# Shaping a minibinder against a bacterial protein tyrosine phosphatase

A tryptophan sits on a loop of this bacterial protein tyrosine phosphatase, close to an aspartate and a leucine. The site also takes in a tyrosine-bearing loop and helices that present arginines and an asparagine. Facing it is a helical minibinder of 76 residues.

Target sequence: MNKSPIRILFVCLGNICRSPLGEGIFKQLIREQGLEDRFVVDSAGTAGYHTGSLPDPGSRRAAQRRGYSIDDQRARQISSKDLEEFDYVIAMDRSNRRNIERLGKGTAKLLLLREFDPELRTEESDFDVPDPWSLGDDAFEETYMIIERSCRKLLHMLIDRHGLRIDRQN

Starting binder: SLSLEEKIEIAGEIMKKLAKISERAYKILLQATLYSIEDPDNTDEEKRRGYKILINALEDFDKEFAEKLRKSLENN

The predicted pose of the binder on its target:
């Protein structure tokens, strides 16, 4: 390891439904790979009206069903400083991406999470992670599954790009 | 064609009726309205005006969320 940790920021509109799951899921995946020390993972929203709030109960239940908690997270608004401090900024939808671009240029690479979804057909081109807010646990479950499979491919790409080689047990 | 402000005023009137009938329908329209205000094509000033109109519309039937929005404006 010849560099400081890779800094990853997940971003949605309100930072209570989708981006908290992105942060939580990615943290679980790097833990499984023995890569916790190689990453700093955070989340934010393009809007600030939920600042200080816990993640939505639907997102918290989805994490709990998988045996972990995201209750230590608090919503915050993204700023232009994040574009200088993070290596990757991961938008949940195209509106998030456009709002991030309006903050100005920074050094962070701006990616759209669902472009990594292996189940997404290229001819359809809908790369938005659906916003489950107020739509019930089935919607949160669907959103969770999309984020998880996208994050697995994202992590694989980051391992390859940054030469992160680990020796998995078994 | 309607301005952003006119759209929010109309949405607020509809939300008031929906809040009495279906919390889910109300929240869907509220979410759509928030996406419209936060459209990246809106200037910061247009966003602030949109929020003020939405706050005024919500005061009578969702005071908790109106206050959340108001606090967000005061911190920016």
């Amino acid at each position: 390891m010849n560099k400081s940790p890779i800094r990853i920021l997940f971003v949605c509109l309100g930072n209570i439904c989708r981006s908290p799951l992105g942060e939580g899921i990615f943290k679980q995946l790097i833990r499984e790979q023995g890569l916790e020390d190689r990453f700093v993972v955070d989340s934010a929203g393009t809007a600030g009206y939920h600042t200080g709030s816990l993640p939505d109960p639907g997102s918290r239940r989805a994490a709990q069903r998988r045996g972990y908690s995201i209750d230590d997270q608090r919503a915050r608004q993204i700023s232009s400083k994040d574009l200088e401090e993070f290596d990757y900024v991961i938008a949940m939808d195209r509106s998030n991406r456009r709002n991030i671009e309006r903050l100005g240029k920074g050094t962070a690479k701006l990616l759209l999470l669902r472009e990594f979804d292996p189940e997404l057909r290229t001819e359809e081109s809908d790369f938005d992670v659906p916003d489950p807010w107020s739509l019930g646990d089935d919607a949160f479950e669907e959103t969770y599954m999309i984020i998880e499979r996208s994050c697995r491919k994202l992590l694989h790409m980051l391992i390859d790009r940054h030469g992160l080689r680990i020796d998995r047990q078994n | 064609s309607l301005s952003l402000e006119e759209k929010i005023e109309i949405a607020g009137e509809i939300m008031k009726k929906l809040a009495k009938i279906s919390e889910r329908a109300y929240k869907i329209l509220l979410q759509a309205t928030l996406y419209s205000i936060e459209d990246p094509d809106n200037t910061d000033e247009e966003k602030r005006r949109g929020y003020k109109i939405l706050i005024n519309a919500l005061e009578d039937f969702d005071k908790e969320f109106a206050e959340k929005l108001r606090k967000s404006l005061e911190n920016n």

Every structure and change in binding described here is computed, and none is measured. Each step makes one or more substitutions in the incumbent, the best binder so far, and compares the variant with it.

## Pro40Glu

Should Pro40Glu bind the target worse than the incumbent? Yes, it is predicted to bind worse. Pro40, in the loop after the binder's second helix, rests against target Arg98 and Asn99, and its backbone hydrogen-bonds to Arg102. Glutamate keeps that bond and adds a salt bridge to Arg98, but leaves Asn99. Proline's rigidity may be worth more here than an extra charge pair.

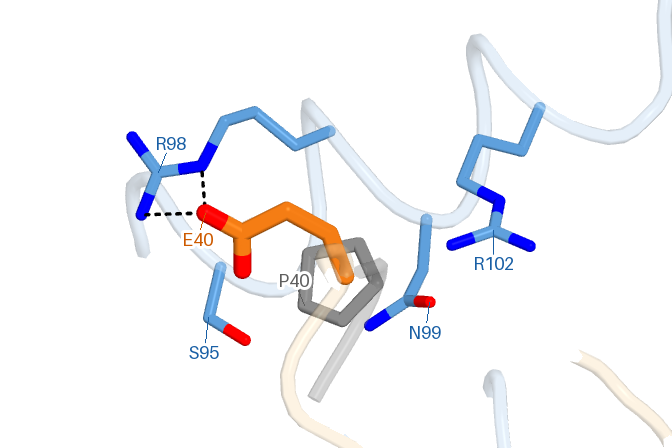
Pro40Glu beside target Arg98, Asn99 and Arg102, with the old side chain gray, the new one orange and target residues blue. These views use one predicted model apiece and draw its polar contacts as dashes; the text goes by what most predictions agree on, which may be fewer bonds.

## Lys27Glu

Is the Lys27Glu version predicted to be a better binder than the incumbent? No, it comes out poorer. On the second helix, Lys27 lies against target Ser134, whereas glutamate hydrogen-bonds to it. That bond may not repay the loss of lysine's long hydrocarbon stem or the reversal of charge.

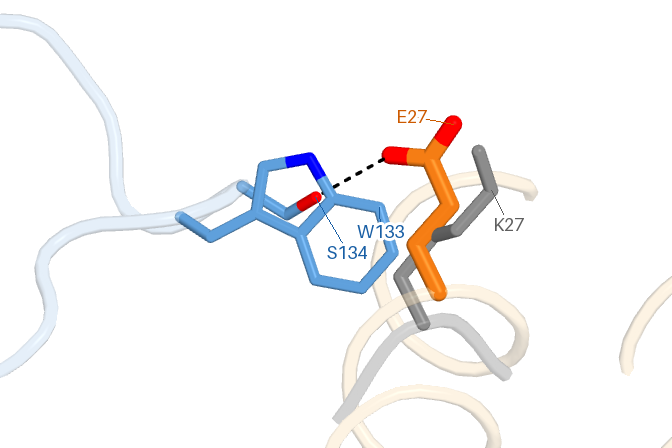
Lys27Glu with target Trp133 and Ser134.

## Leu34Tyr/Leu69Arg

What happens to affinity when Leu34Tyr/Leu69Arg is introduced? Predicted affinity falls sharply. Leu34, on the second helix, touches target Tyr49 and Trp133, while Leu69, on the fourth, also meets Tyr49. The variant has no reliable modelled placement, so its contacts are unknown. Larger, more polar side chains may disrupt this hydrophobic patch, though either substitution could be responsible.

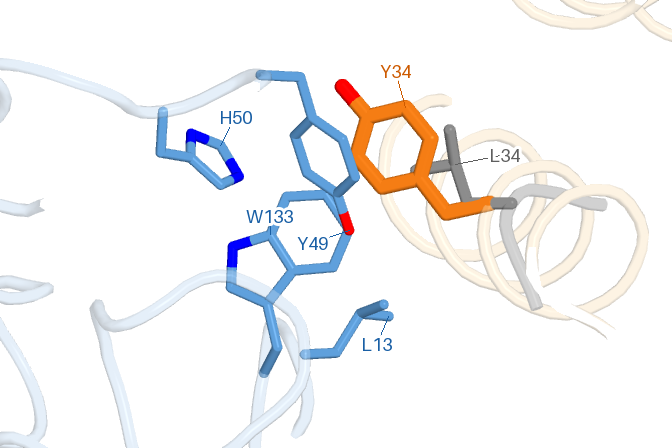
Leu34Tyr with target Leu13, Tyr49 and Trp133.

## Tyr35Ile

Should Tyr35Ile bind worse than the incumbent? No, it should bind about the same, and the incumbent stays. Tyr35 extends from the second helix to touch target Leu13 and hydrogen-bond to Arg18 and Asp131. Isoleucine gives up those bonds and only grazes Leu13. Perhaps the bonds barely repay the cost of shedding water, or a new salt bridge from binder Asp44 to target Arg102 compensates.

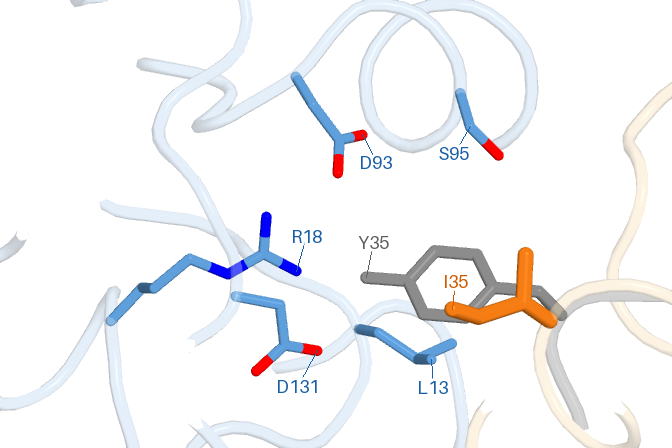
Tyr35Ile with target Leu13, Arg18 and Asp131.

## Leu30His/Glu38Thr

Does Leu30His/Glu38Thr make a better binder? No, the prediction is a poorer one. Both positions are on the second helix. Histidine still meets target Trp133, though it is more polar than leucine. Threonine retains Glu38's contact with target Leu13 and its backbone hydrogen bond to Asn99, but no longer reaches Ala47. Either the added polarity or the shorter reach could be costly.

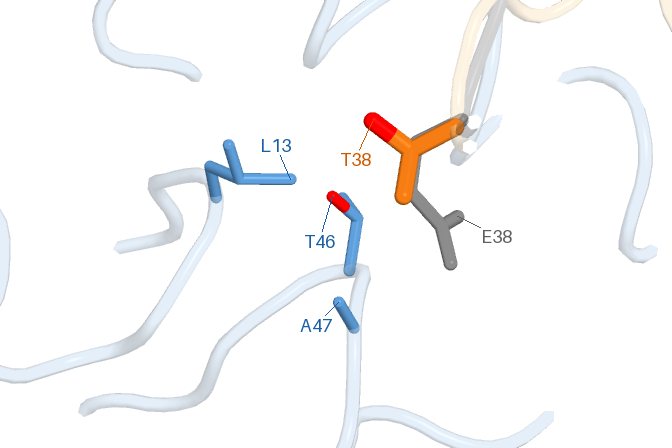
Glu38Thr with target Leu13, Thr46 and Ala47.

## Lys47Arg

How does affinity respond to Lys47Arg? It is predicted to rise, and this variant becomes the incumbent. From the third helix, arginine hydrogen-bonds to target Asn99 as lysine does, despite bringing its positive charge near target Arg102. Elsewhere, binder Arg24 gains a hydrogen bond to the backbone of target Ser134, while binder Lys68 loses its hold on Tyr49 and His50. The broad guanidinium group may bond to Asn99 with better geometry and seat the binder slightly differently.

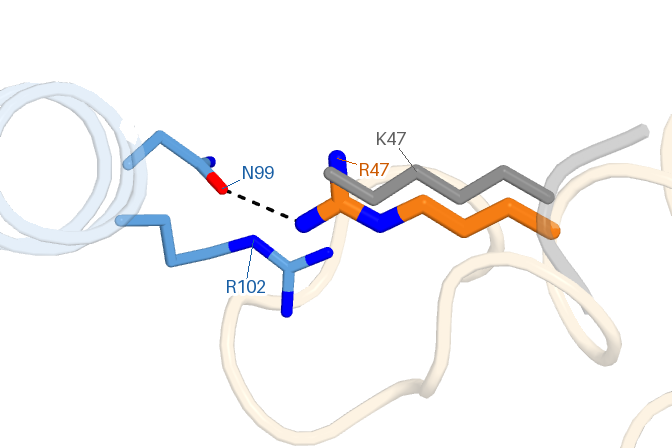
Lys47Arg with target Asn99 and Arg102.

## Ile28Leu/Asp41Gly

Should Ile28Leu/Asp41Gly bind worse than the new incumbent? Yes, weaker binding is expected. On the second helix, leucine preserves Ile28's contact with target Leu135. In the following loop, glycine removes Asp41's salt bridge to target Arg98 and makes no lasting contact. Binder Arg24 and Gln31 also lose hydrogen bonds to the target. A looser loop without its charge is a plausible cause, but the substitutions are not tested separately.

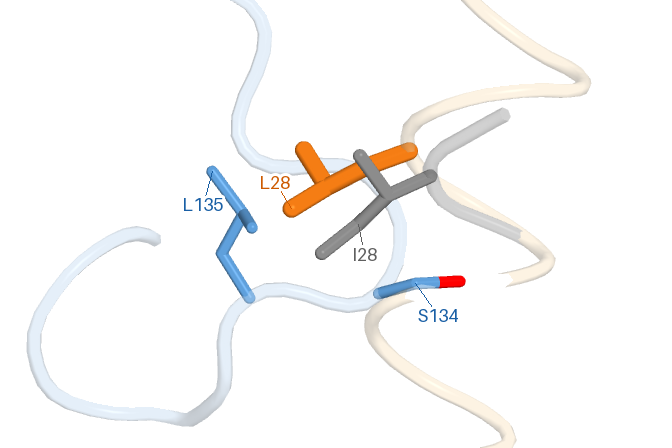
Ile28Leu with target Ser134 and Leu135.

## Glu38Asp

Is the Glu38Asp version a better binder? No, it is predicted to be far poorer. Aspartate keeps the charge and the backbone hydrogen bond to target Asn99, but, being a methylene shorter, loses glutamate's packing against Leu13 and Ala47. Threonine also falls short of Ala47, which suggests that this position needs length and that negative charge alone is not enough.

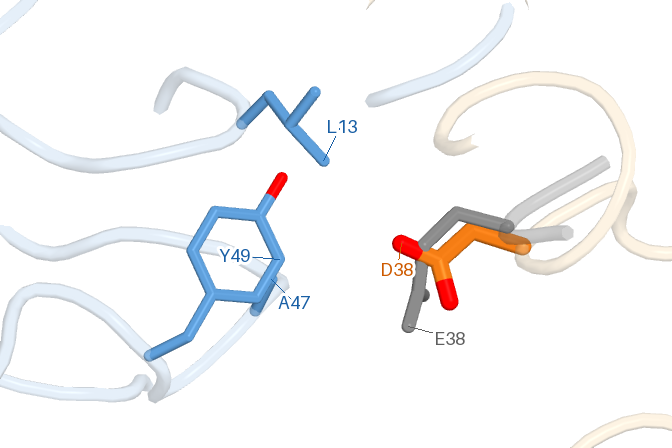
Glu38Asp with target Leu13, Ala47 and Tyr49.

## Ile21Glu/Ser22Asp

What does Ile21Glu/Ser22Asp do to affinity? Computed affinity falls. These positions, at the end of the first helix and in the next loop, have no steady contact with the target before or after. Binder Leu30 does slip off target Trp133, so the new acids may disturb the binder's own turn. Direct contacts do not explain the result.

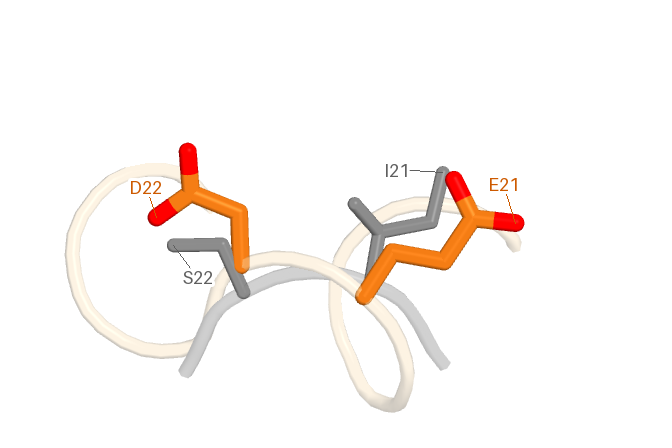
Ile21Glu/Ser22Asp, with no target residue close enough to be drawn.

## Leu34Phe/Asp41Asn

Should Leu34Phe/Asp41Asn bind worse than the incumbent? Yes, far worse in the prediction. Phenylalanine meets target Tyr49 as Leu34 does, but binder Phe65 loses its own contact with that ring, which suggests crowding. Asparagine trades Asp41's salt bridge with target Arg98 for a hydrogen bond. The outcome fits the earlier setbacks with an aromatic at 34 and without the acid at 41, yet isolates neither.

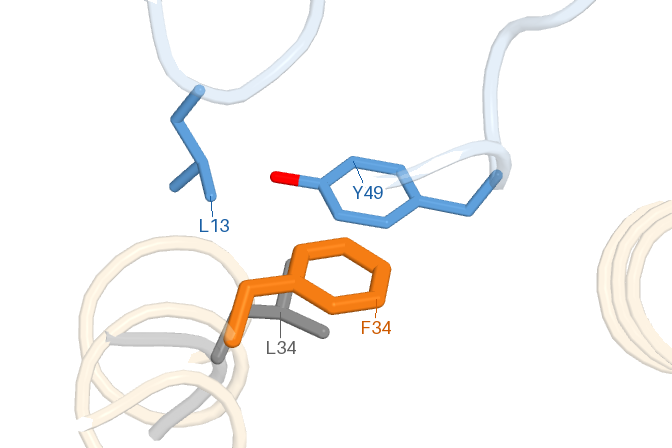
Leu34Phe with target Leu13 and Tyr49.

## Arg24Met/Arg47Phe

Does Arg24Met/Arg47Phe give a better binder? No, it is predicted to be much poorer. Arg24, early in the second helix, lies against target Leu135 and hydrogen-bonds to the Ser134 backbone, while Arg47 bonds to target Asn99. Neither replacement side chain can donate such a bond, and the variant cannot be placed on the target with confidence. It may have lost anchors on both sides of the site.

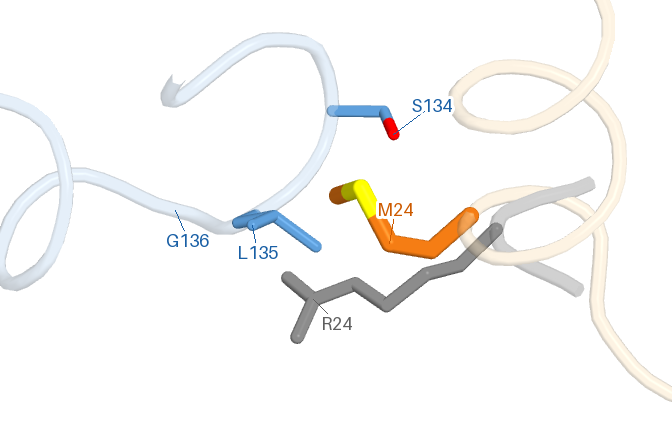
Arg24Met, with the variant laid onto the earlier design's pose, beside target Ser134, Leu135 and Gly136.

## Leu30Met/Tyr35Ala

What happens to affinity with Leu30Met/Tyr35Ala? It is expected to fall. Methionine only brushes target Trp133, where Leu30 packs. Alanine scarcely reaches target Leu13 and lacks Tyr35's hydrogen bonds to Arg18 and Asp131. Since isoleucine gives up those bonds at no evident cost, lost bulk at 35 or a poorer fit at 30 seems the likelier explanation.

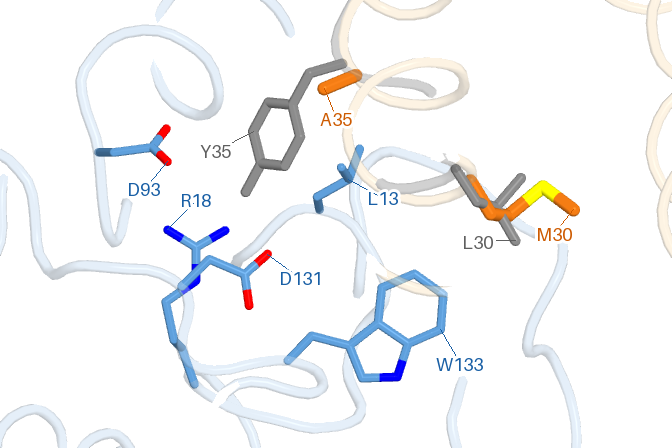
Leu30Met/Tyr35Ala with target Leu13, Arg18, Asp131 and Trp133.

## Phe65Ala

Should Phe65Ala bind worse than the incumbent? Yes, it is modelled as binding far worse. Phe65, on the fourth helix, packs against target Tyr49 and His50, whereas alanine hardly touches even Tyr49. Binder Leu30 also loses target Trp133. The phenyl ring probably both covers the target's aromatic surface and supports neighboring binder side chains.

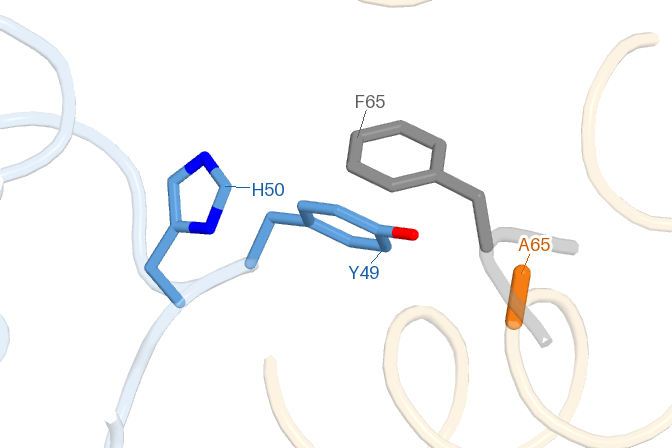
Phe65Ala with target Tyr49 and His50.

## Gln31Asn/Leu69Ile

Is the Gln31Asn/Leu69Ile version a better binder? Yes, it is predicted to be better, and it becomes the incumbent. On the second helix, asparagine keeps Gln31's hydrogen bond to target Asp131 and its contact with Trp133, using a shorter side chain. Isoleucine touches target Tyr49 more lightly than Leu69. Meanwhile, binder Phe65 gains contact with target Trp133, and binder Arg47 with Arg102. The interface may settle more snugly, but neither substitution can take the credit alone.

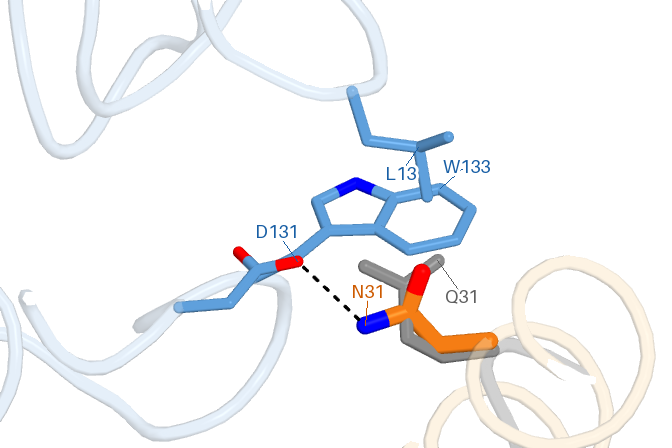
Gln31Asn with target Leu13, Asp131 and Trp133.

## Lys68Glu

How does affinity change with Lys68Glu? Predicted affinity drops. Lys68, on the fourth helix, only skims target Tyr49, His50 and Ser53, and glutamate still skims Tyr49 and His50. Such faint contacts explain little. The reversed charge may act indirectly, since neighboring binder Phe65 loses target Trp133, although binder Leu34 gains it.

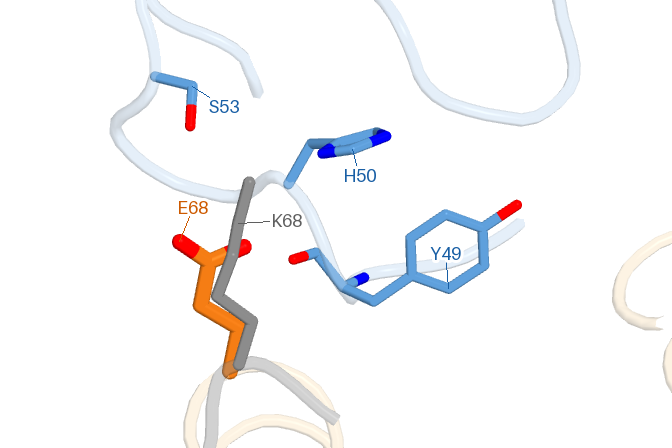
Lys68Glu with target Tyr49, His50 and Ser53.

## Ser72Asp

Should Ser72Asp bind worse than the incumbent? No, it should be about level, so serine stays. Both side chains lie against target Gly48 and Tyr49 from the fourth helix. The added charge finds no partner, and this spot may be exposed enough to accept either small polar residue.

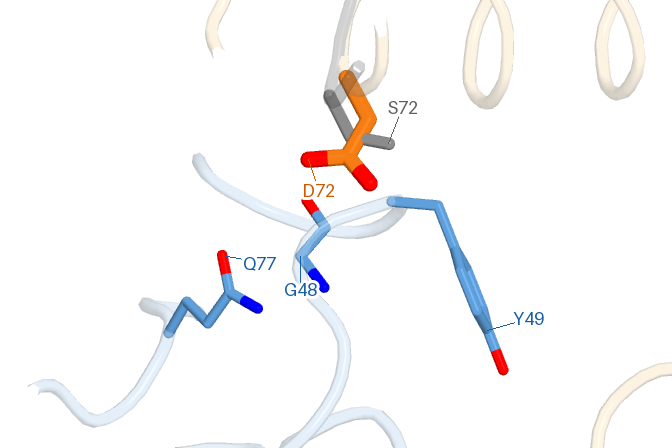
Ser72Asp with target Gly48, Tyr49 and Gln77.

## Asn31Phe/Ile69Leu

Does Asn31Phe/Ile69Leu make a better binder? No, a far poorer one is predicted. Phenylalanine keeps Asn31's contact with target Trp133 but cannot hydrogen-bond to Asp131, while leucine restores fuller packing on Tyr49. Because earlier incumbents carry Leu69, suspicion falls mainly on Phe31, which may crowd the aspartate without offering it a partner.

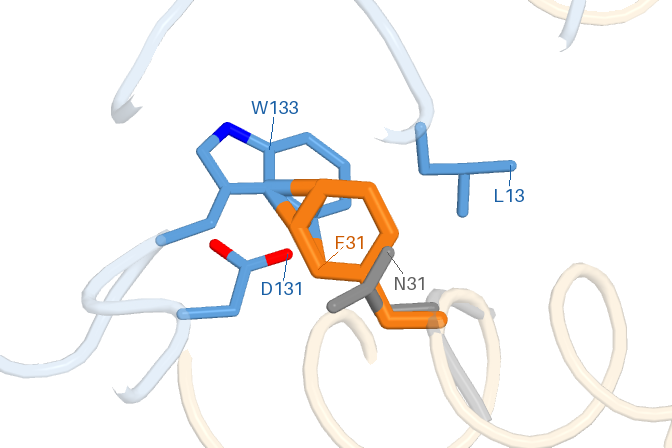
Asn31Phe with target Leu13, Asp131 and Trp133.

## The resulting binder

The best design overall carries Gln31Asn/Lys47Arg/Leu69Ile. It is predicted to bind far better than the starting binder, and its interface is modelled with confidence.

Final binder: SLSLEEKIEIAGEIMKKLAKISERAYKILLNATLYSIEDPDNTDEERRRGYKILINALEDFDKEFAEKIRKSLENN

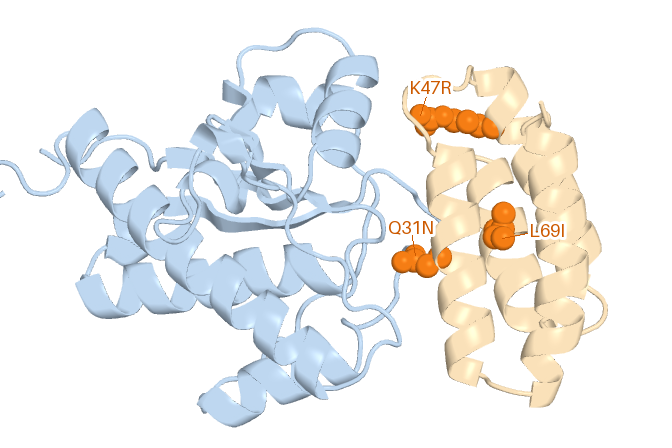
The whole final complex, with the target pale blue, the binder pale orange and side chains that differ from the start as orange spheres.

## What this target wants from a binder

The predictions favor close hydrophobic packing around target Tyr49, His50 and Trp133. Binder position 65 wants a large side chain such as phenylalanine, supported by leucines at 30 and 34, although the evidence for those leucines comes from paired substitutions. Position 38 needs glutamate's reach toward target Leu13 and Ala47.

Among polar contacts, the predictions favor an amide at binder position 31 for target Asp131, with Asn31 alongside Ile69 the best combination tried. Arginine suits 47, facing target Asn99. Pro40 is preferred beside target Arg98, and paired substitutions give more tentative support to Asp41 there and to Arg24 at the target's Ser134 backbone. Positions 35 and 72 allow some freedom, accepting isoleucine and aspartate respectively.

The models argue against shortening binder residue 38 or 65, and against adding acids at 27, 40, 68 or the 21–22 turn. Aromatic rings at 31 or 34 also look risky. A new hydrogen bond or salt bridge is not enough to improve predicted binding, and the favored designs keep the existing fit while adjusting it with closely related side chains.